Stepwise replacements in a nanobody and their predicted effects on binding

The target was Large polyvalent protein associated domain-containing protein.

Target sequence: MAYMNKEKKAKIVEAVKAVLPKGWKATFAIRHYSTIVCTIRSGPFDLVSKMDHKSVKEGYPDGFTYININHYHAHTYSSDKEFTATLEKIINALNTDNYDRSDIMTDYFNVGHYIDLQFGSWDKPFKNSAA

Starting nanobody, numbered sequentially along the chain: QVQLVESGGGSVQAGGSLRLSCAASGSLSNLYMRGWFRQAPGKEREGVAALEVRSGEEYYADSVKGRFTVSLDNAKNTVYLQMNSLKPEDTALYYCAAYVVLPGRSGPIILPVYWGQGTQVTVSA

Predicted complex (target, then binder):
Amino acid sequence: MAYMNKEKKAKIVEAVKAVLPKGWKATFAIRHYSTIVCTIRSGPFDLVSKMDHKSVKEGYPDGFTYININHYHAHTYSSDKEFTATLEKIINALNTDNYDRSDIMTDYFNVGHYIDLQFGSWDKPFKNSAA
Amino acid sequence: QVQLVESGGGSVQAGGSLRLSCAASGSLSNLYMRGWFRQAPGKEREGVAALEVRSGEEYYADSVKGRFTVSLDNAKNTVYLQMNSLKPEDTALYYCAAYVVLPGRSGPIILPVYWGQGTQVTVSA
């Protein structure tokens, strides 16, 4: 059964902070007692320019950037290798003490906890701190 | 393309209520979330409330929890913001927004792409 509490969160937060690049600011929350939510609030880069998806580049007329990352496929968002490697490090840290005991042959899904990684949030956009 | 039209703004005394409406038209199949933002003079735009179209999950800023309620009428493609127990600090230009999901090989990308023109809410002491 997926489960998250303050003790597990504290270990994950420590691990993520150890791999966050300089100038990246993140916040962490627990959702539904099962999910660690990592929100990258700001960093010294233009997030839209890192994305290969045309609609992301065209879709922000006022600069409100809010992007959810599918952590199972983080390598597919950007051709920037350094940015991709950073995402993978953060995801590995978010998986601290996680497990996957799922059986795809029987549609059985059993993980230690769920992960929600995002840039910005529904109410507050990601901020480019170098702008 | 999606067009958003707000209505229901106005002036009210502290403790009063207003109901904002945001009607959506156009190509609505990719809408993921509908939301409300506000901006007071000299301040950054901030999120107020949002609702996921399919799940009905509601989101609120801490400053409005318990006072504001977001809802959706799917038949009219209209989202509402019921604002109760209004305070002078709620004075702002209120915008509705629509968040689209963009299909992709690796999963959805969620963007607040469409914005209304805004409706003024003024709360006097």

Every structure and every effect on binding described here came from computation, and none from experiment.

Step 1 introduced G104V/R105P into the binder's CDR3 loop, and the variant was predicted to bind more avidly than the starting design. Neither original residue had held a steady contact. V104 now lay against target H53, while P105 remained free of the target. Added nonpolar surface or a stiffer loop may have helped. This variant became the reference, the best design so far, on which later replacements were made.

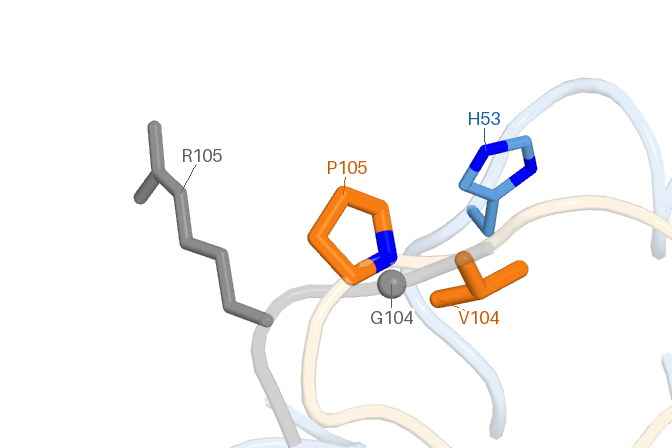
G104V/R105P near target H53, with old side chains in gray, new ones in orange and target residues in blue. Dashes in these pictures mark polar contacts in a single prediction; the text goes by what most predictions agree on, which may be fewer bonds.

In step 2, Y99F/L111I in CDR3 probably impaired the modelled binding. Binder Y99 had contacted target Y66 and W122 and hydrogen-bonded to the W122 backbone, whereas F99, lacking the hydroxyl, only grazed W122. I111 met target G59 and Y60 but lacked the backbone hydrogen bonds of L111 to target Y60 and Y66. Either loss could have contributed, and the reference was kept.

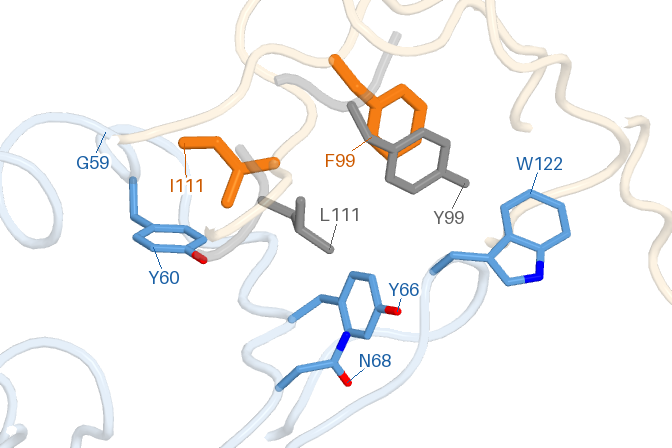
Y99F/L111I with target G59, Y60, Y66 and W122.

Step 3 combined Y32H in CDR1 with G107K in CDR3, and with these replacements the binder was expected to bind far worse. Binder Y32 had only brushed target N68, and G107 target N70 and Y77. The variant could not be placed reliably on the target, so no new contacts were available to explain the decline.

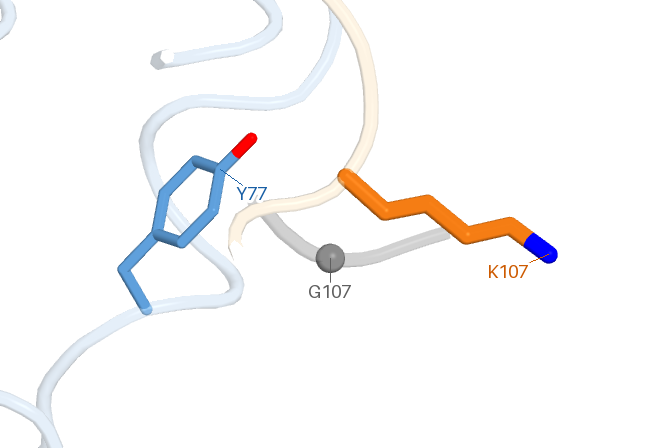
G107K beside target Y77.

Following Y59R/L102I/P112V in step 4, the target was predicted to be bound far worse than by the reference. Y59 in CDR2 had rested on target W122, while L102 and P112 in CDR3 had met target S55 and Y60, respectively. No dependable binding arrangement emerged, and the effects of the three replacements could not be separated.

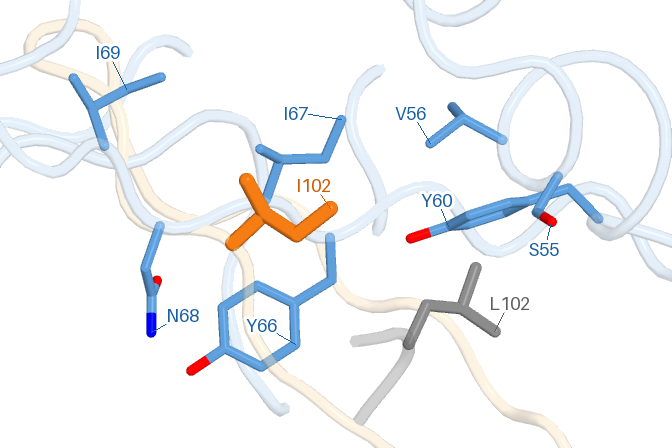
L102I, superimposed on the reference pose, with target S55, V56 and Y60.

The Y99R/P108S variant of step 5 was predicted to bind less avidly than the reference. R99 still reached target Y66 but lost both the contact and the hydrogen bond with target W122. Further along CDR3, S108 retained proline's contact with target Y77 but not with I67. Reduced nonpolar contact at both sites was a plausible cause.

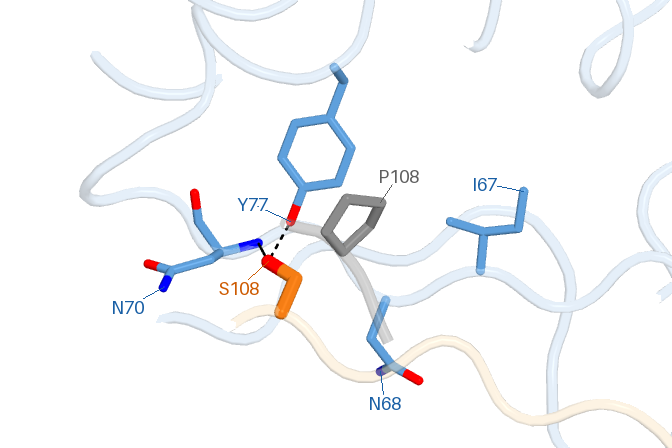
P108S with target I67, N68, N70 and Y77.

In step 6, I110V/L111E in CDR3 was computed to impair binding severely. Binder I110 had sat against target V56, Y60 and I67, and the side chain of L111 against target Y66. The variant gave no trustworthy pose. Shortening one hydrophobic side chain and charging its neighbour may have suited this largely nonpolar surface poorly.

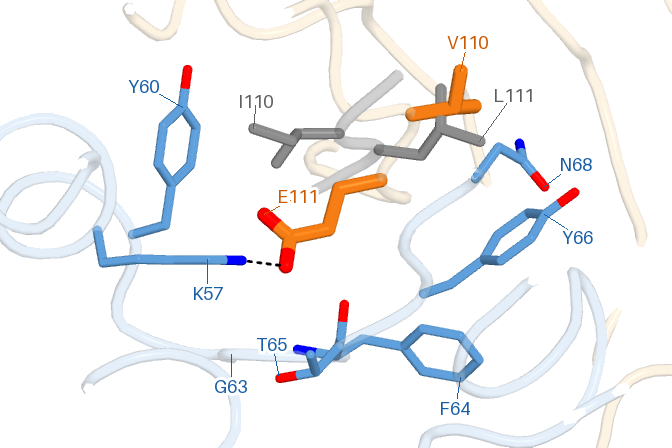
I110V/L111E with target Y60, F64, Y66 and N68.

With Y99F/I109V in step 7, the binder was expected to bind far worse than the reference. F99 contacted target Y66 but no longer engaged W122. In CDR3, I109 had formed a backbone hydrogen bond with target N68, whereas V109 only skimmed target V56, I67 and Y77. Salt bridges appeared from framework E44 and R45 to target K127 and D62, respectively, but apparently did not offset the losses.

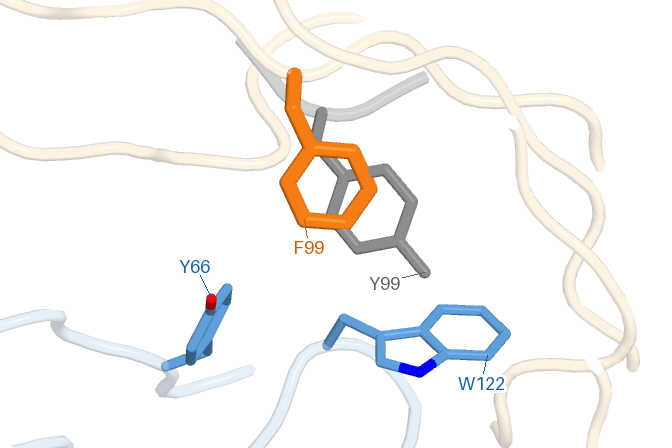
Y99F with target Y66 and W122.

After Y99M/G107W/P108I in step 8, the target was predicted to be bound worse than by the reference. M99 made no lasting contact, and I108 touched target I67 and N68 only lightly, where proline had rested on I67 and Y77. W107 gained a contact with target N70, but binder I110 lost target V56 and Y60. The added bulk seemed not to compensate for a looser fit elsewhere.

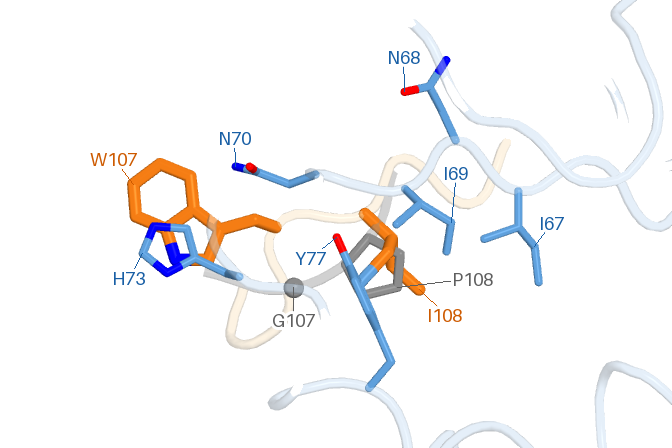
G107W/P108I with target I67, N68, N70 and Y77.

The Y99D/P103R variant of step 9 was predicted to bind far less avidly than the reference and could not be positioned with confidence. P103 in CDR3 had made only marginal contact with target H53. A short, charged aspartate was probably a poor substitute for binder Y99 against the rings of target Y66 and W122, although removing the proline could also have altered the loop.

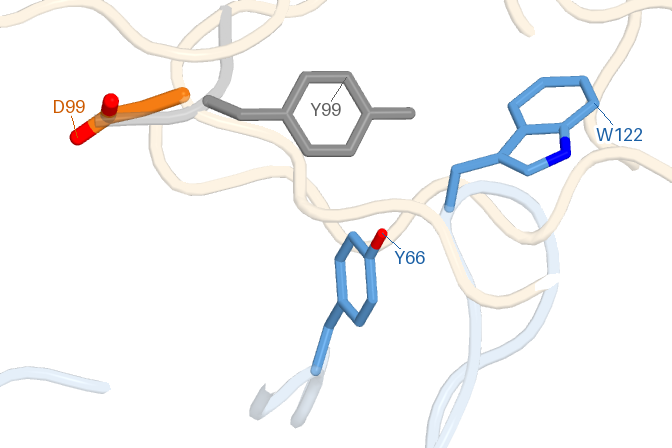
Y99D, superimposed on the reference pose, with target Y66 and W122.

In step 10, I110V/V113L in CDR3 probably weakened the modelled binding. V110 contacted target Y66 in place of V56, Y60 and I67, and position 113 moved from target F64 to G59. Between them, binder L111 lost its backbone hydrogen bond to target Y60, suggesting that even conservative replacements could unsettle this segment.

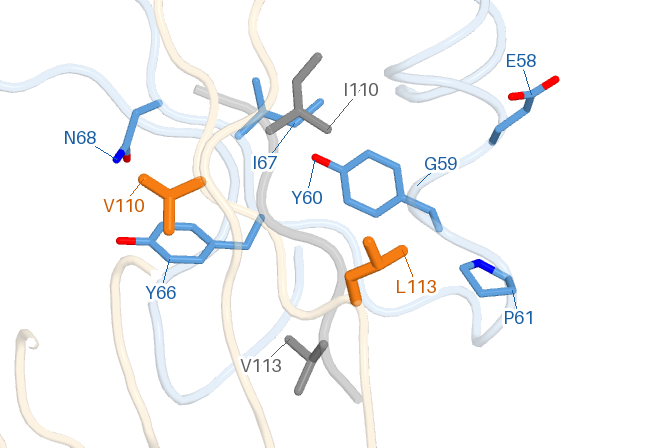
I110V/V113L with target G59, Y60, Y66 and I67.

When Y99L/S106V was made in step 11, the binder was expected to bind worse than the reference. L99 kept the contact with target Y66 but no longer met W122, and its side chain could offer no hydrogen bond. CDR3 position 106 exchanged target H73 for T76. The loss at W122 resembled that in earlier Y99 variants, though it again accompanied other changes.

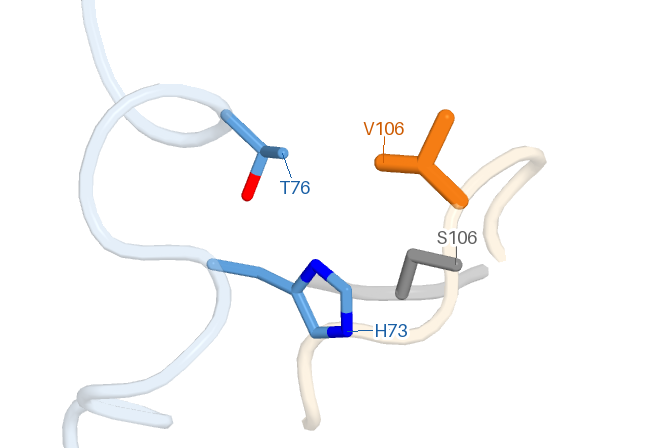
S106V with target H73 and T76.

Following E58T/S106F in step 12, the target was predicted to be bound better than by the reference. CDR2 position 58 had no stable contact before or after. F106 lay against target H73, as serine had, and binder L102 gained a contact with target V56. The broader aromatic surface may have suited the histidine ring, but an indirect effect of T58 was not excluded. Both replacements entered the reference.

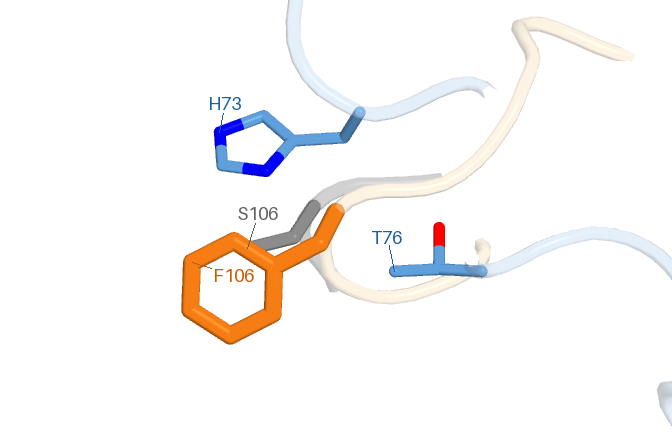
S106F with target H73 and T76.

The Y99S/P112Y variant of step 13 was predicted to bind much less avidly than this new reference. S99 had no persistent contact. Where P112 had met target Y60, Y112 contacted target F64 and Y66 and hydrogen-bonded to the backbones of F64 and W122. However, the binder shifted, separating its M33 from target W122 and its E57 from target H32. A tyrosine at 112 thus appeared unable to stand in for one at 99.

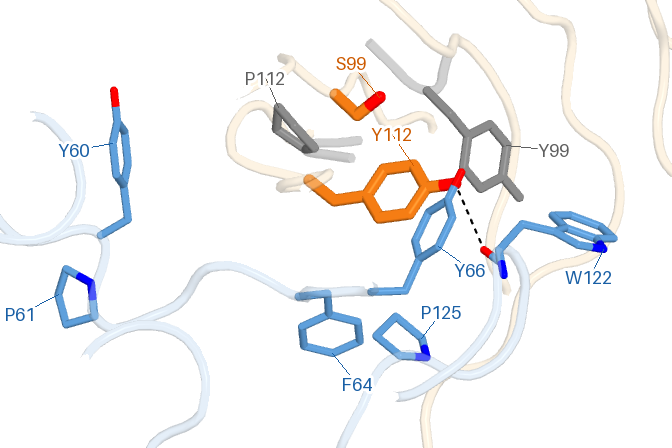
Y99S/P112Y with target Y60, F64, Y66 and W122.

In step 14, F106G/G107A probably reduced the computed binding. G106 made only glancing contacts around target H73, although A107 settled against target Y77. Binder I109 lost its backbone hydrogen bond with target N68 and took over the contacts of I110 with target V56 and I67. In this loop, which retained P108, the added methyl group seemed insufficient to offset the losses, and the reference stood.

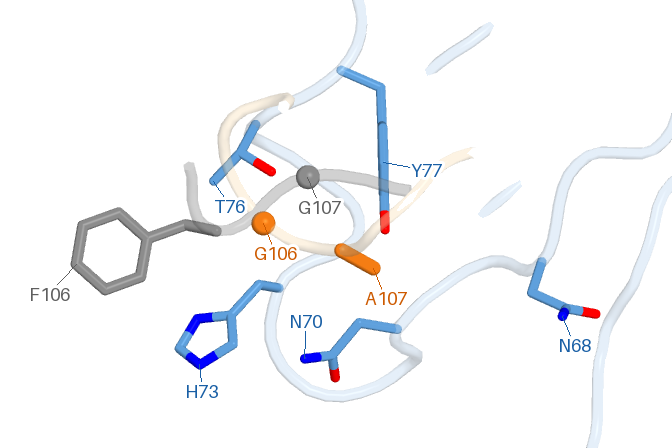
F106G/G107A with target N70, H73, T76 and Y77.

With F106G/G107A/P108D in step 15, the binder was expected to bind far better than the reference. The pose shifted, and the backbone of G106 hydrogen-bonded to target T76 and to the backbone of target N70. A107 fitted against target I69 and Y77. D108 traded proline's contacts with target I67, I69 and Y77 for a backbone hydrogen bond with N68, previously the partner of binder I109. Binder Y59 also gained a hydrogen bond to target R31.

Only P108D distinguished this variant from that of step 14, so it accounted for the reversal in the presence of G106 and A107. Proline restricts the backbone and has no amide hydrogen to donate, so its removal may have let the loop pair with the target's strand in a new way. The contacts gave no evidence that aspartate's charge mattered. All three replacements were carried into the reference.

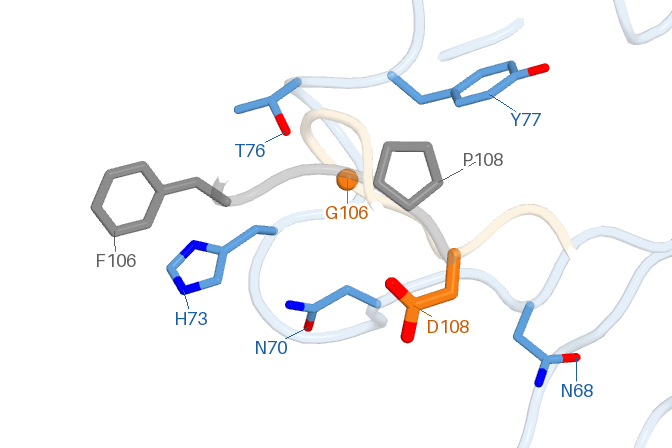
F106G/P108D with target N68, N70, T76 and Y77, the previous binder being superimposed on the new pose.

After A50V/I110V in step 16, the target was predicted to be bound far worse than by the updated reference. V50 in CDR2 still met target W122, but V110 lacked the backbone hydrogen bond of I110 with target Y66 and only grazed that residue. Binder M33 lost target W122, and the hydrogen bonds to target R31 and H32 disappeared. Crowding near W122 or weaker strand pairing could have been responsible.

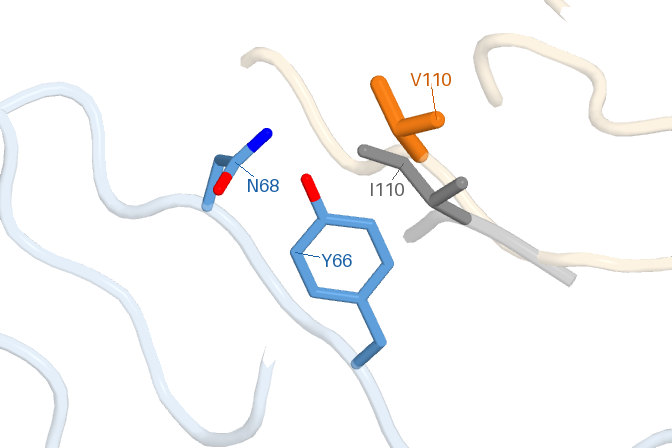
I110V with target Y66 and N68.

The Y99L/P112V variant of step 17 was predicted to bind far less avidly than the reference. Binder Y99 had contacted target W122 and hydrogen-bonded to its backbone, and P112 had rested on target F64. Disturbing both sites was a possible cause, but no reliable pose was obtained to show it.

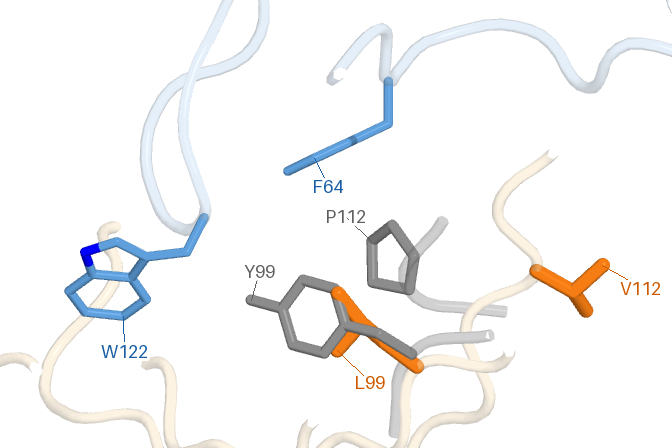
Y99L/P112V, superimposed on the reference pose, with target F64 and W122.

The best design overall was that of step 15, carrying E58T/G104V/R105P/S106G/G107A/P108D relative to the start. Its interface was modelled with confidence, and it was predicted to bind far better than the starting nanobody.

Final sequence: QVQLVESGGGSVQAGGSLRLSCAASGSLSNLYMRGWFRQAPGKEREGVAALEVRSGETYYADSVKGRFTVSLDNAKNTVYLQMNSLKPEDTALYYCAAYVVLPVPGADIILPVYWGQGTQVTVSA

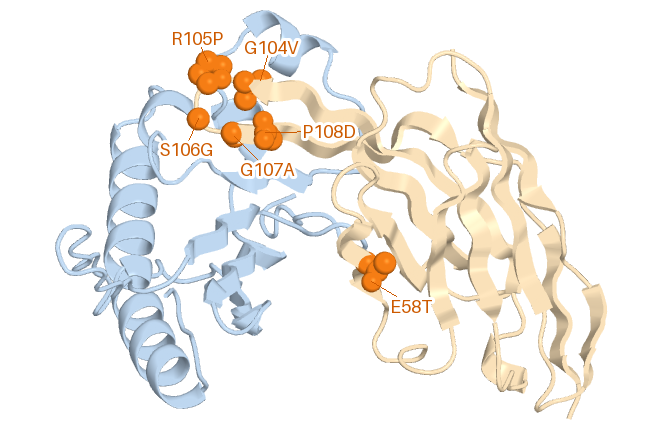
The whole final complex, with the target in pale blue, the binder in pale orange and side chains that differ from the start as orange spheres.

Overall, the predictions favored a CDR3 whose backbone paired with target Y66, N68 and N70 through binder positions 110, 108 and 106. This arrangement arose with small residues at 106 and 107 together with aspartate in place of proline at 108. Nonpolar side chains surrounded it: V104 on target H53 and V56, P105 on target T76, I109 on target M51, Y60 and I67, I110 on target Y66, L111 on target Y60 and P61, and P112 on target F64. At a second site, binder M33, A50, Y59 and Y99 gathered around target W122, with Y99 supplying both a ring and a hydrogen bond, while binder E57 and Y59 provided polar partners for target H32 and R31.

The predictions disfavored every variant that replaced binder Y99, L111 or P112, or shortened I109 or I110 to valine, as well as those with lysine or tryptophan at 107. Each of these replacements came with others, so none was isolated as the cause, but the pattern argued for preserving those side chains and keeping position 107 small.